# Reshaping a minibinder against phosphoribosylglycinamide formyltransferase

The target is phosphoribosylglycinamide formyltransferase from Archangium, possibly just one domain of it.

Target sequence: MSDAHLERLRPLCLAFPEARETTTFGNPTFQAGTKTFAVLDSYKGTRCLAFKVTPEEQDLLCQQERFFVAPYTGKNGWTCLRLDGKKVDWKEVRQLLERSYRLVALKRMLAALDGAPPAPTRKRATR

Starting binder sequence: SEEELEAADDAKLGGTEAFQAQMLRGALRTVLEKALRRATGSEAIVEANRPIINRIARLTPREVMRRATKEERSELLKQLKALDEELSQ

Here is the predicted structure of the unmutated complex.
Amino acid sequence: MSDAHLERLRPLCLAFPEARETTTFGNPTFQAGTKTFAVLDSYKGTRCLAFKVTPEEQDLLCQQERFFVAPYTGKNGWTCLRLDGKKVDWKEVRQLLERSYRLVALKRMLAALDGAPPAPTRKRATR
Amino acid sequence: SEEELEAADDAKLGGTEAFQAQMLRGALRTVLEKALRRATGSEAIVEANRPIINRIARLTPREVMRRATKEERSELLKQLKALDEELSQ
Repeated sequence: MSDAHLERLRPLCLAFPEARETTTFGNPTFQAGTKTFAVLDSYKGTRCLAFKVTPEEQDLLCQQERFFVAPYTGKNGWTCLRLDGKKVDWKEVRQLLERSYRLVALKRMLAALDGAPPAPTRKRATR
Repeated sequence: SEEELEAADDAKLGGTEAFQAQMLRGALRTVLEKALRRATGSEAIVEANRPIINRIARLTPREVMRRATKEERSELLKQLKALDEELSQ
């Protein structure tokens, strides 16, 4: 059986500069170069996305039941989003992934992310 | 601080190994705290011993990352998770 969450998560993670996929303790893991920014995990049967934020952001997010402090690594900024609901907001997921990526990425990776040209805006001289 | 020492230890590792060390450290700390709490029924005793718990939780995974195979690390985490579950009852 394919993992529908991984199928949705993988392209979002791999779109970041120098992103790569590996496995950590059997879980799909995504790294900015060598630094982990996302893990697709399960906790007590609940599929979840682990991502990194600041302690202040963790406190704010975890006021909502769909988020919880990552077991074992919470003090390192790791926070989990439950994916076991009927409708995952993948736009929110992308925003959380970018947040996590920015905390761990090297300066050149951030420059690539920020300096990538915007989608070309075609000049419409006849308009 | 103990957090600064943890960060310094992690900085010496590759990114995958640094994350593994964070996982093992957190799991070991959790098990030690729960075991002590269960044995004593006292949050005060857990708090009084948190510095030694944190030191053990830092130093032990550091040596594990230096000496253990990937398979041994995975087995250790599996055993720590199982003990965490047992102590949570």

All structures and binding effects described here are computational predictions, and only experiments could confirm them.

## The flanking helices and the target's Lys75 and Phe25

The first mutant changes the binder's glutamate 6 to arginine and arginine 73 to isoleucine, and is predicted to bind far more weakly than the starting design, our initial template. In helix 4, Ile73 rests on the target's Phe25, which arginine only grazed. In helix 1, however, Arg6 gives up the salt bridge to the target's Lys75. The charge reversal is a plausible cause, though it is not tested alone.

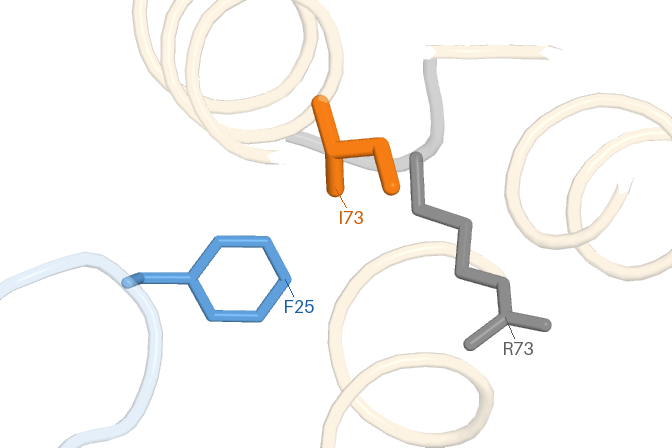
Arginine 73 to isoleucine beside the target's Phe25, with the old side chain gray, the new one orange and target residues blue. Dashes in these pictures mark polar contacts in a single prediction; the text counts only contacts that most of the models share.

## Helix 2 against the target's strands and loops

Changing phenylalanine 19 to isoleucine and glycine 26 to leucine, both in helix 2, is predicted to be severely damaging. The template's Phe19 lies against the target's Thr24, Thr36, Val39 and Trp78, while Gly26 just brushes the target's Tyr72. The mutant cannot be placed reliably, so its contacts are unknown. Losing the broad ring or crowding the space at glycine could be responsible.

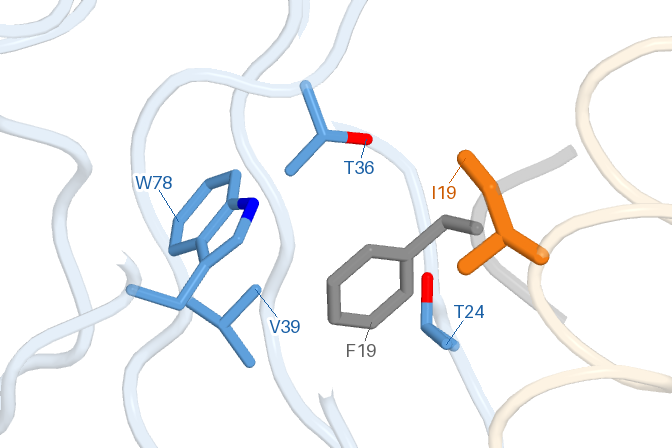
Phenylalanine 19 to isoleucine, with the target's Thr24, Thr36, Val39 and Trp78.

The next mutant combines glycine 15 to proline, glutamine 20 to tyrosine, alanine 27 to leucine and glutamate 85 to leucine. The predicted effect is strongly negative, and again no dependable binding position emerges. In the template, Gly15 skims the target's Gln31, Thr34 and Thr36, Gln20 meets its Phe25, Ala27 meets its Tyr72, and Glu85 grazes its Lys44. Proline may distort helix 2, or the larger side chains may not fit.

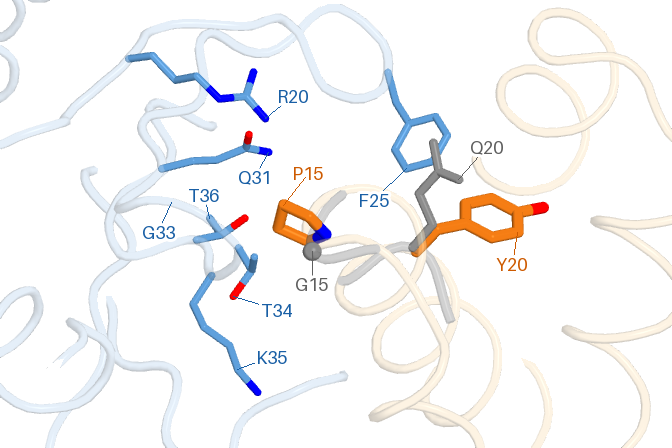
Glycine 15 to proline and glutamine 20 to tyrosine, near target residues including Phe25, Gln31, Thr34 and Thr36.

Substituting glutamine 20 to glutamate alone is predicted to strengthen binding. Glu20 keeps the contact with the target's Phe25 and adds its Thr24, while the binder's Met23 now reaches the target's Tyr72. No salt bridge appears, so the benefit may come from a snugger seating of helix 2. This mutant becomes the template.

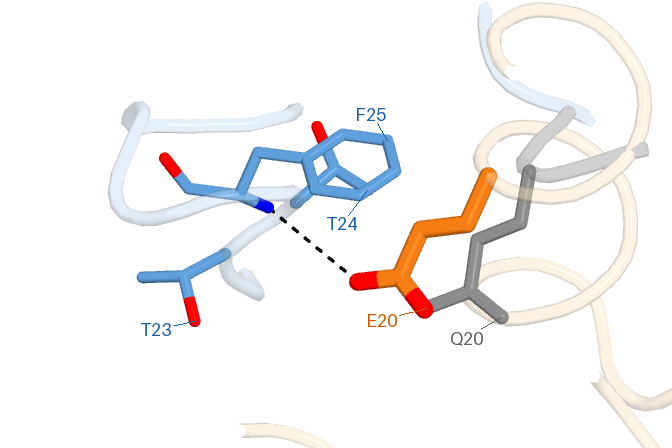
Glutamine 20 to glutamate, beside the target's Thr23, Thr24 and Phe25.

Glutamine 22 to serine is predicted to be tolerated. The binder's Gln22 leans on the target's Asn76 and hydrogen bonds to its Trp78, whereas the shorter serine hydrogen bonds to Asn76. One polar contact apparently stands in for another. With no clear gain, the template keeps glutamine.

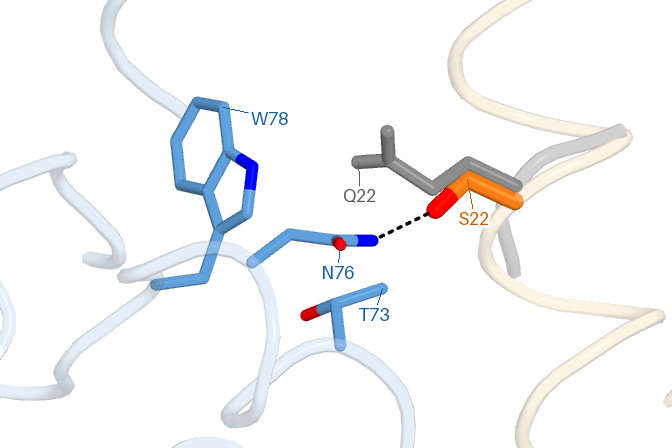
Glutamine 22 to serine, with the target's Thr73, Asn76 and Trp78.

## Around the edges of the contact surface

Pairing arginine 29 to leucine with lysine 70 to leucine leaves predicted binding essentially unchanged. Leu29 removes a positive charge beside the target's Lys75 but hardly touches it, and Leu70 loses a faint contact with the target's Thr23. Elsewhere, the binder's Thr16 gains the target's Thr24 while Met23 leaves the target's Tyr72. These small shifts may cancel, and neither substitution is kept.

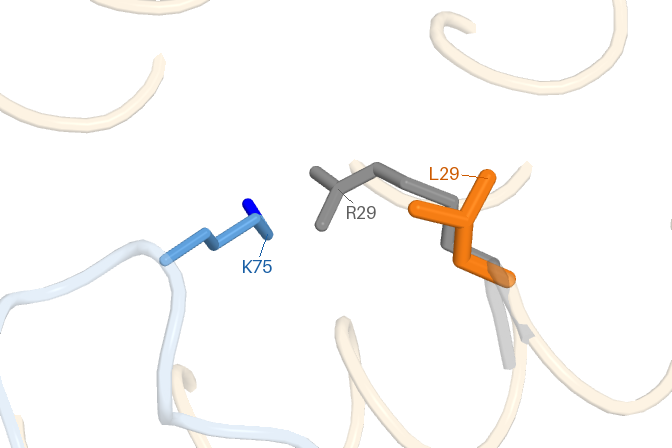
Arginine 29 to leucine, next to the target's Lys75.

A mutant with leucine 24 to methionine, lysine 70 to methionine, leucine 77 to glutamate and aspartate 84 to threonine is expected to reduce affinity sharply. Met24 and Glu77 still touch the target's Phe25, but Glu77 brings negative charge close to the target's Asp41. Thr84 retains the hydrogen bond to the target's Tyr72 without aspartate's packing, and Met70 makes no lasting contact.

The binder's Arg73 and Ser74 gain contacts with Phe25, while its Gln22 loses the target's Asn76 and Trp78 and its Met23 loses Tyr72. Repulsion and poorer packing around Tyr72 are reasonable suspects. The template stays.

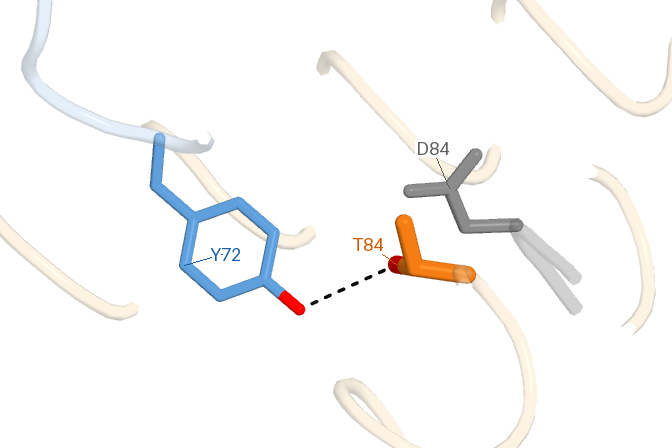
Aspartate 84 to threonine, against the target's Tyr72.

For threonine 69 to asparagine, the predicted effect is neutral. Neither side chain holds a contact with the target from this binder loop, which probably explains the indifference. Threonine remains.

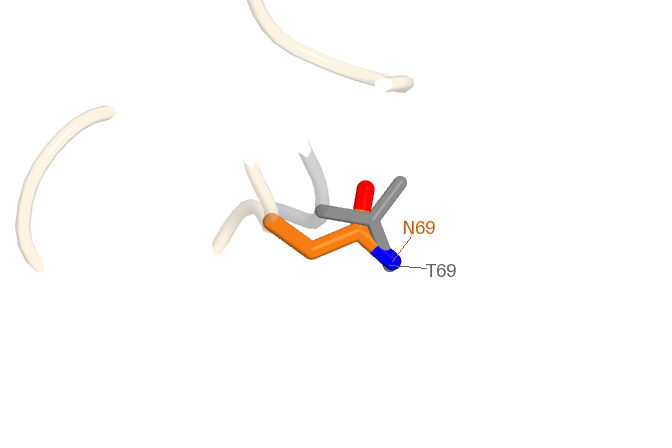
Threonine 69 to asparagine, with no target residue near enough to show.

## Helix 2 from the target's Trp78 to its Tyr72

Leucine 5 to alanine together with phenylalanine 19 to tyrosine is predicted to be advantageous. Position 5, in helix 1, has no stable target contact before or after. Tyr19 preserves the ring's packing on the target's Thr24, Val39 and Trp78, although Thr36 drops out in this model. A hydroxyl may suit this partly polar surface, but no new hydrogen bond appears and the substitutions are not tested separately. Both enter the template.

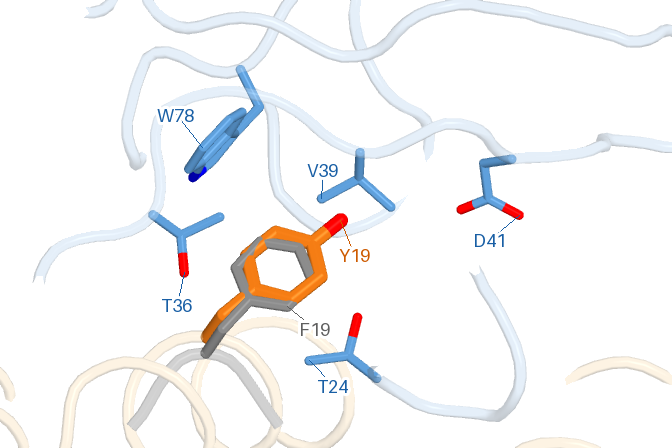
Phenylalanine 19 to tyrosine, among the target's Thr24, Thr36, Val39, Asp41 and Trp78.

With tyrosine 19 to valine, glutamate 20 to valine, alanine 27 to tryptophan and glutamate 85 to aspartate, the binder is predicted to bind much more weakly. It finds no convincing position on the target. The substitutions remove the ring at 19, shorten the side chain lying on the target's Thr24 and Phe25, and add bulk against its Tyr72. They also shorten Glu85, which in this template forms a salt bridge with the target's Lys44. Any of these could contribute, and none is kept.

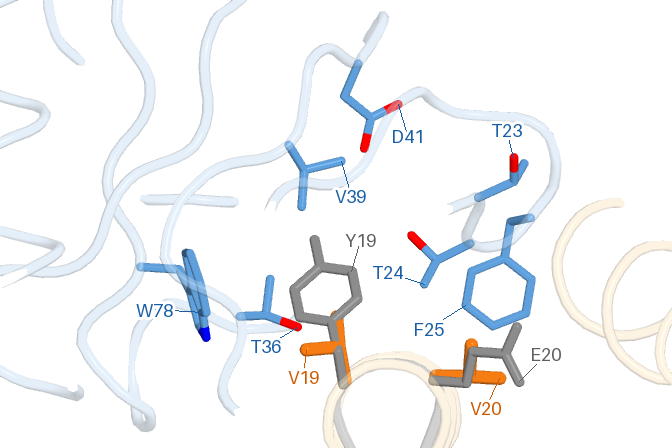
Tyrosine 19 to valine and glutamate 20 to valine, overlaid on the template's pose near the target's Thr24, Phe25, Val39 and Trp78.

Combining threonine 30 to valine, arginine 50 to glutamate, proline 61 to phenylalanine and arginine 73 to leucine is expected to enhance affinity. Val30 sits on the target's Tyr72 as threonine did, with a methyl replacing the hydroxyl, which should suit an aromatic neighbor. In helix 3, Glu50 comes just within reach of the target's Lys75, while position 61 stays away from the target. Leu73, like arginine, only brushes the target's Phe25, and the binder's Lys70 loses a hydrogen bond to the backbone of the target's Thr23.

Better hydrophobic packing and reduced positive charge could both help, though no single substitution can be credited. All four join the template.

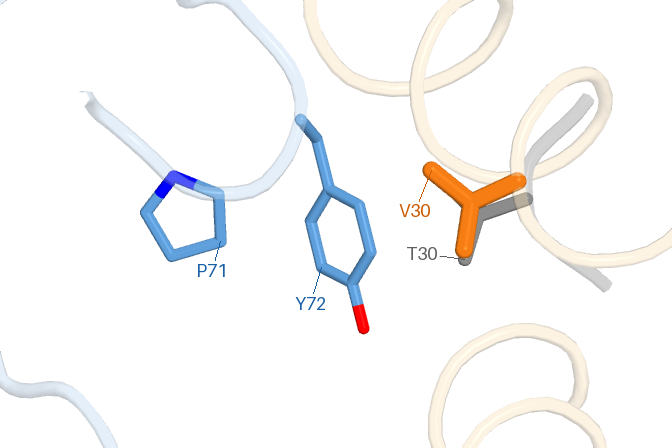
Threonine 30 to valine, beside the target's Pro71 and Tyr72.

## The rim near the target's Lys75 and Asn76

Arginine 29 to tryptophan is predicted to weaken binding greatly. It removes the like charge beside the target's Lys75, yet the large ring scarcely touches that residue. Further along helix 2, Thr16 loses both its packing on the target's Thr24 and its hydrogen bond to the target's Gln31. The bulk may shift the helix, so the template keeps arginine.

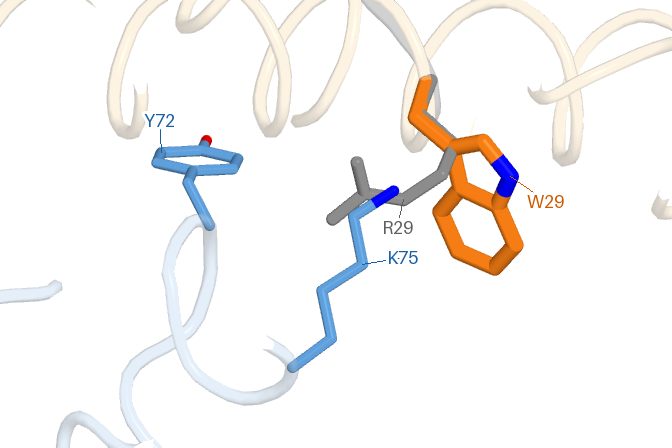
Arginine 29 to tryptophan, near the target's Tyr72 and Lys75.

The predicted effect of glutamate 6 to histidine is negative. In the current template, Glu6 only skims the target's Asn76, and histidine has no persistent contact. The binder's Arg29 moves against the target's Lys75, and Thr16 leaves the target's Thr24. Both mutants that remove the acid at position 6 fare worse, suggesting that its charge helps near this lysine. Glu6 stays.

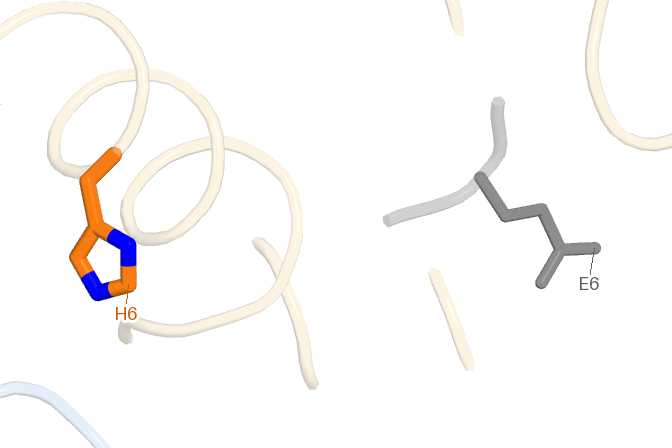
Glutamate 6 to histidine, with the old binder overlaid on the new pose and no target residue close enough to show.

## Across the binding face of helices 2 and 4

Tyrosine 19 to serine, glutamate 33 to aspartate, glutamate 50 to tyrosine and leucine 77 to tyrosine are together predicted to be damaging. Ser19 hydrogen bonds to the target's Thr36 but forfeits the ring's packing there and on Thr24, Val39 and Trp78. Positions 33 and 50 lose their light contacts with the target's Lys75, while Tyr77 reaches the target's Tyr72 as well as Phe25.

The binder's Thr16 trades the target's Thr24 and Gln31 for a hydrogen bond to its Thr22. Glu20 bonds to the target's Phe25 backbone, and Gln22 leaves the target's Asn76. The new contacts seemingly cannot replace the ring, and the template is unchanged.

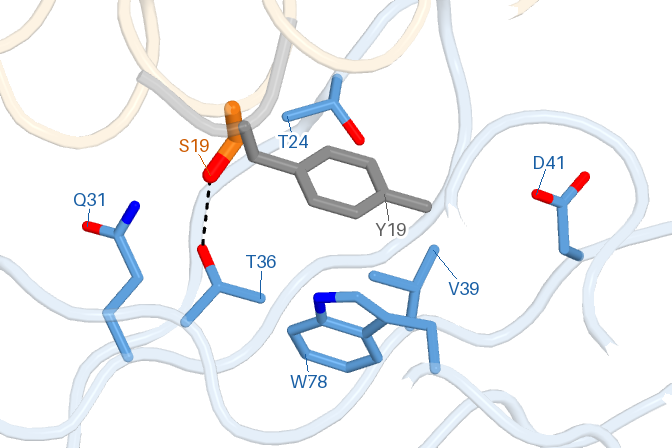
Tyrosine 19 to serine, with target residues including Thr24, Thr36, Val39 and Trp78.

A mutant carrying glutamate 20 to tyrosine, valine 30 to lysine, lysine 81 to arginine and aspartate 84 to asparagine is predicted to bind more weakly. Tyr20 keeps the target's Thr24 and Phe25 and adds a hydrogen bond to the Phe25 backbone. Lys30 and Arg81 still lie on the target's Tyr72, and Arg81 also reaches its Tyr43 and Ser42 backbone.

However, Asn84 loses aspartate's hydrogen bond and close packing with Tyr72, and the binder's Thr16 and Tyr19 lose the target's Thr24 and Thr36, respectively. These losses, or the more positive charge, may outweigh the gains. The mutant is set aside.

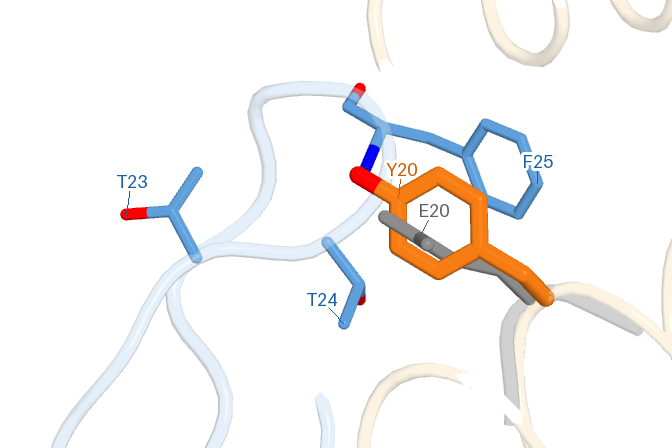
Glutamate 20 to tyrosine, beside the target's Thr23, Thr24 and Phe25.

Arginine 29 to aspartate is expected to reduce affinity. It turns a like-charge pairing with the target's Lys75 into a salt bridge, while the binder's Thr16 slips off the target's Thr24. The local contacts do not explain the result. Aspartate favors helices less than arginine or leucine does, which might matter here. Arg29 is retained.

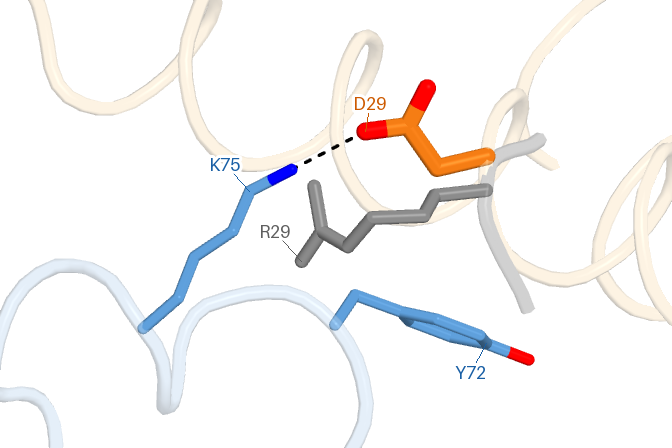
Arginine 29 to aspartate, near the target's Tyr72 and Lys75.

Glycine 15 to histidine with glutamine 22 to leucine is predicted to weaken binding substantially. Where glycine barely met the target, His15 presses on the target's Thr34 and hydrogen bonds to its backbone. Leu22 touches the target's Thr73 and Asn76 but cannot hydrogen bond to its Trp78. Serine lost that bond without a predicted penalty, so crowding at 15 or a nonpolar side chain at 22 seems a likelier cause. Neither is adopted.

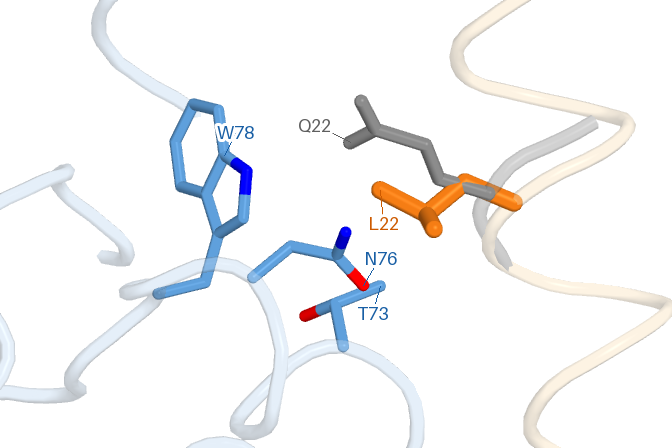
Glutamine 22 to leucine, with the target's Thr73, Asn76 and Trp78.

## The whole interface

The best design is the last template, predicted to bind much more tightly than the start and modelled with a confident interface. Its new residues are Ala5, Tyr19, Glu20, Val30, Glu50, Phe61 and Leu73.

Final binder sequence: SEEEAEAADDAKLGGTEAYEAQMLRGALRVVLEKALRRATGSEAIVEANEPIINRIARLTFREVMRRATKEELSELLKQLKALDEELSQ

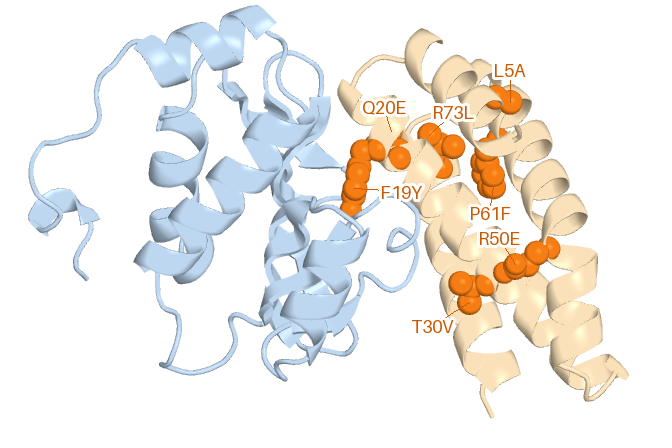
The final complex, with the target pale blue, the binder pale orange and side chains that differ from the start as orange spheres.

The predictions favor an aromatic ring at binder position 19, spread over the target's Thr24, Thr36, Val39 and Trp78. Beside it, they favor glutamate at 20, the only substitution predicted to help on its own. The binder's Thr16 and Gln22 supply hydrogen bonds to the target's Gln31 and Trp78, and serine also serves at 22.

Two aromatic target residues support the rest of the modelled interface. Phe25 takes the binder's Glu20 and hydrophobic Met23, Leu24 and Leu77. Tyr72 takes Met23, compact Ala27 and Val30, the long chain of Lys81 and a hydrogen bond from Asp84.

The predictions argue against tryptophan or aspartate at binder position 29 and against replacing Glu6 with histidine. More tentatively, since these substitutions came in groups, they discourage removing the ring at 19, enlarging Gly15, Gly26 or Ala27, replacing Asp84, and placing an acid at 77 near the target's Asp41. An added salt bridge or hydrogen bond does not guarantee tighter predicted binding, so judge each one by what happens to the rest of the interface.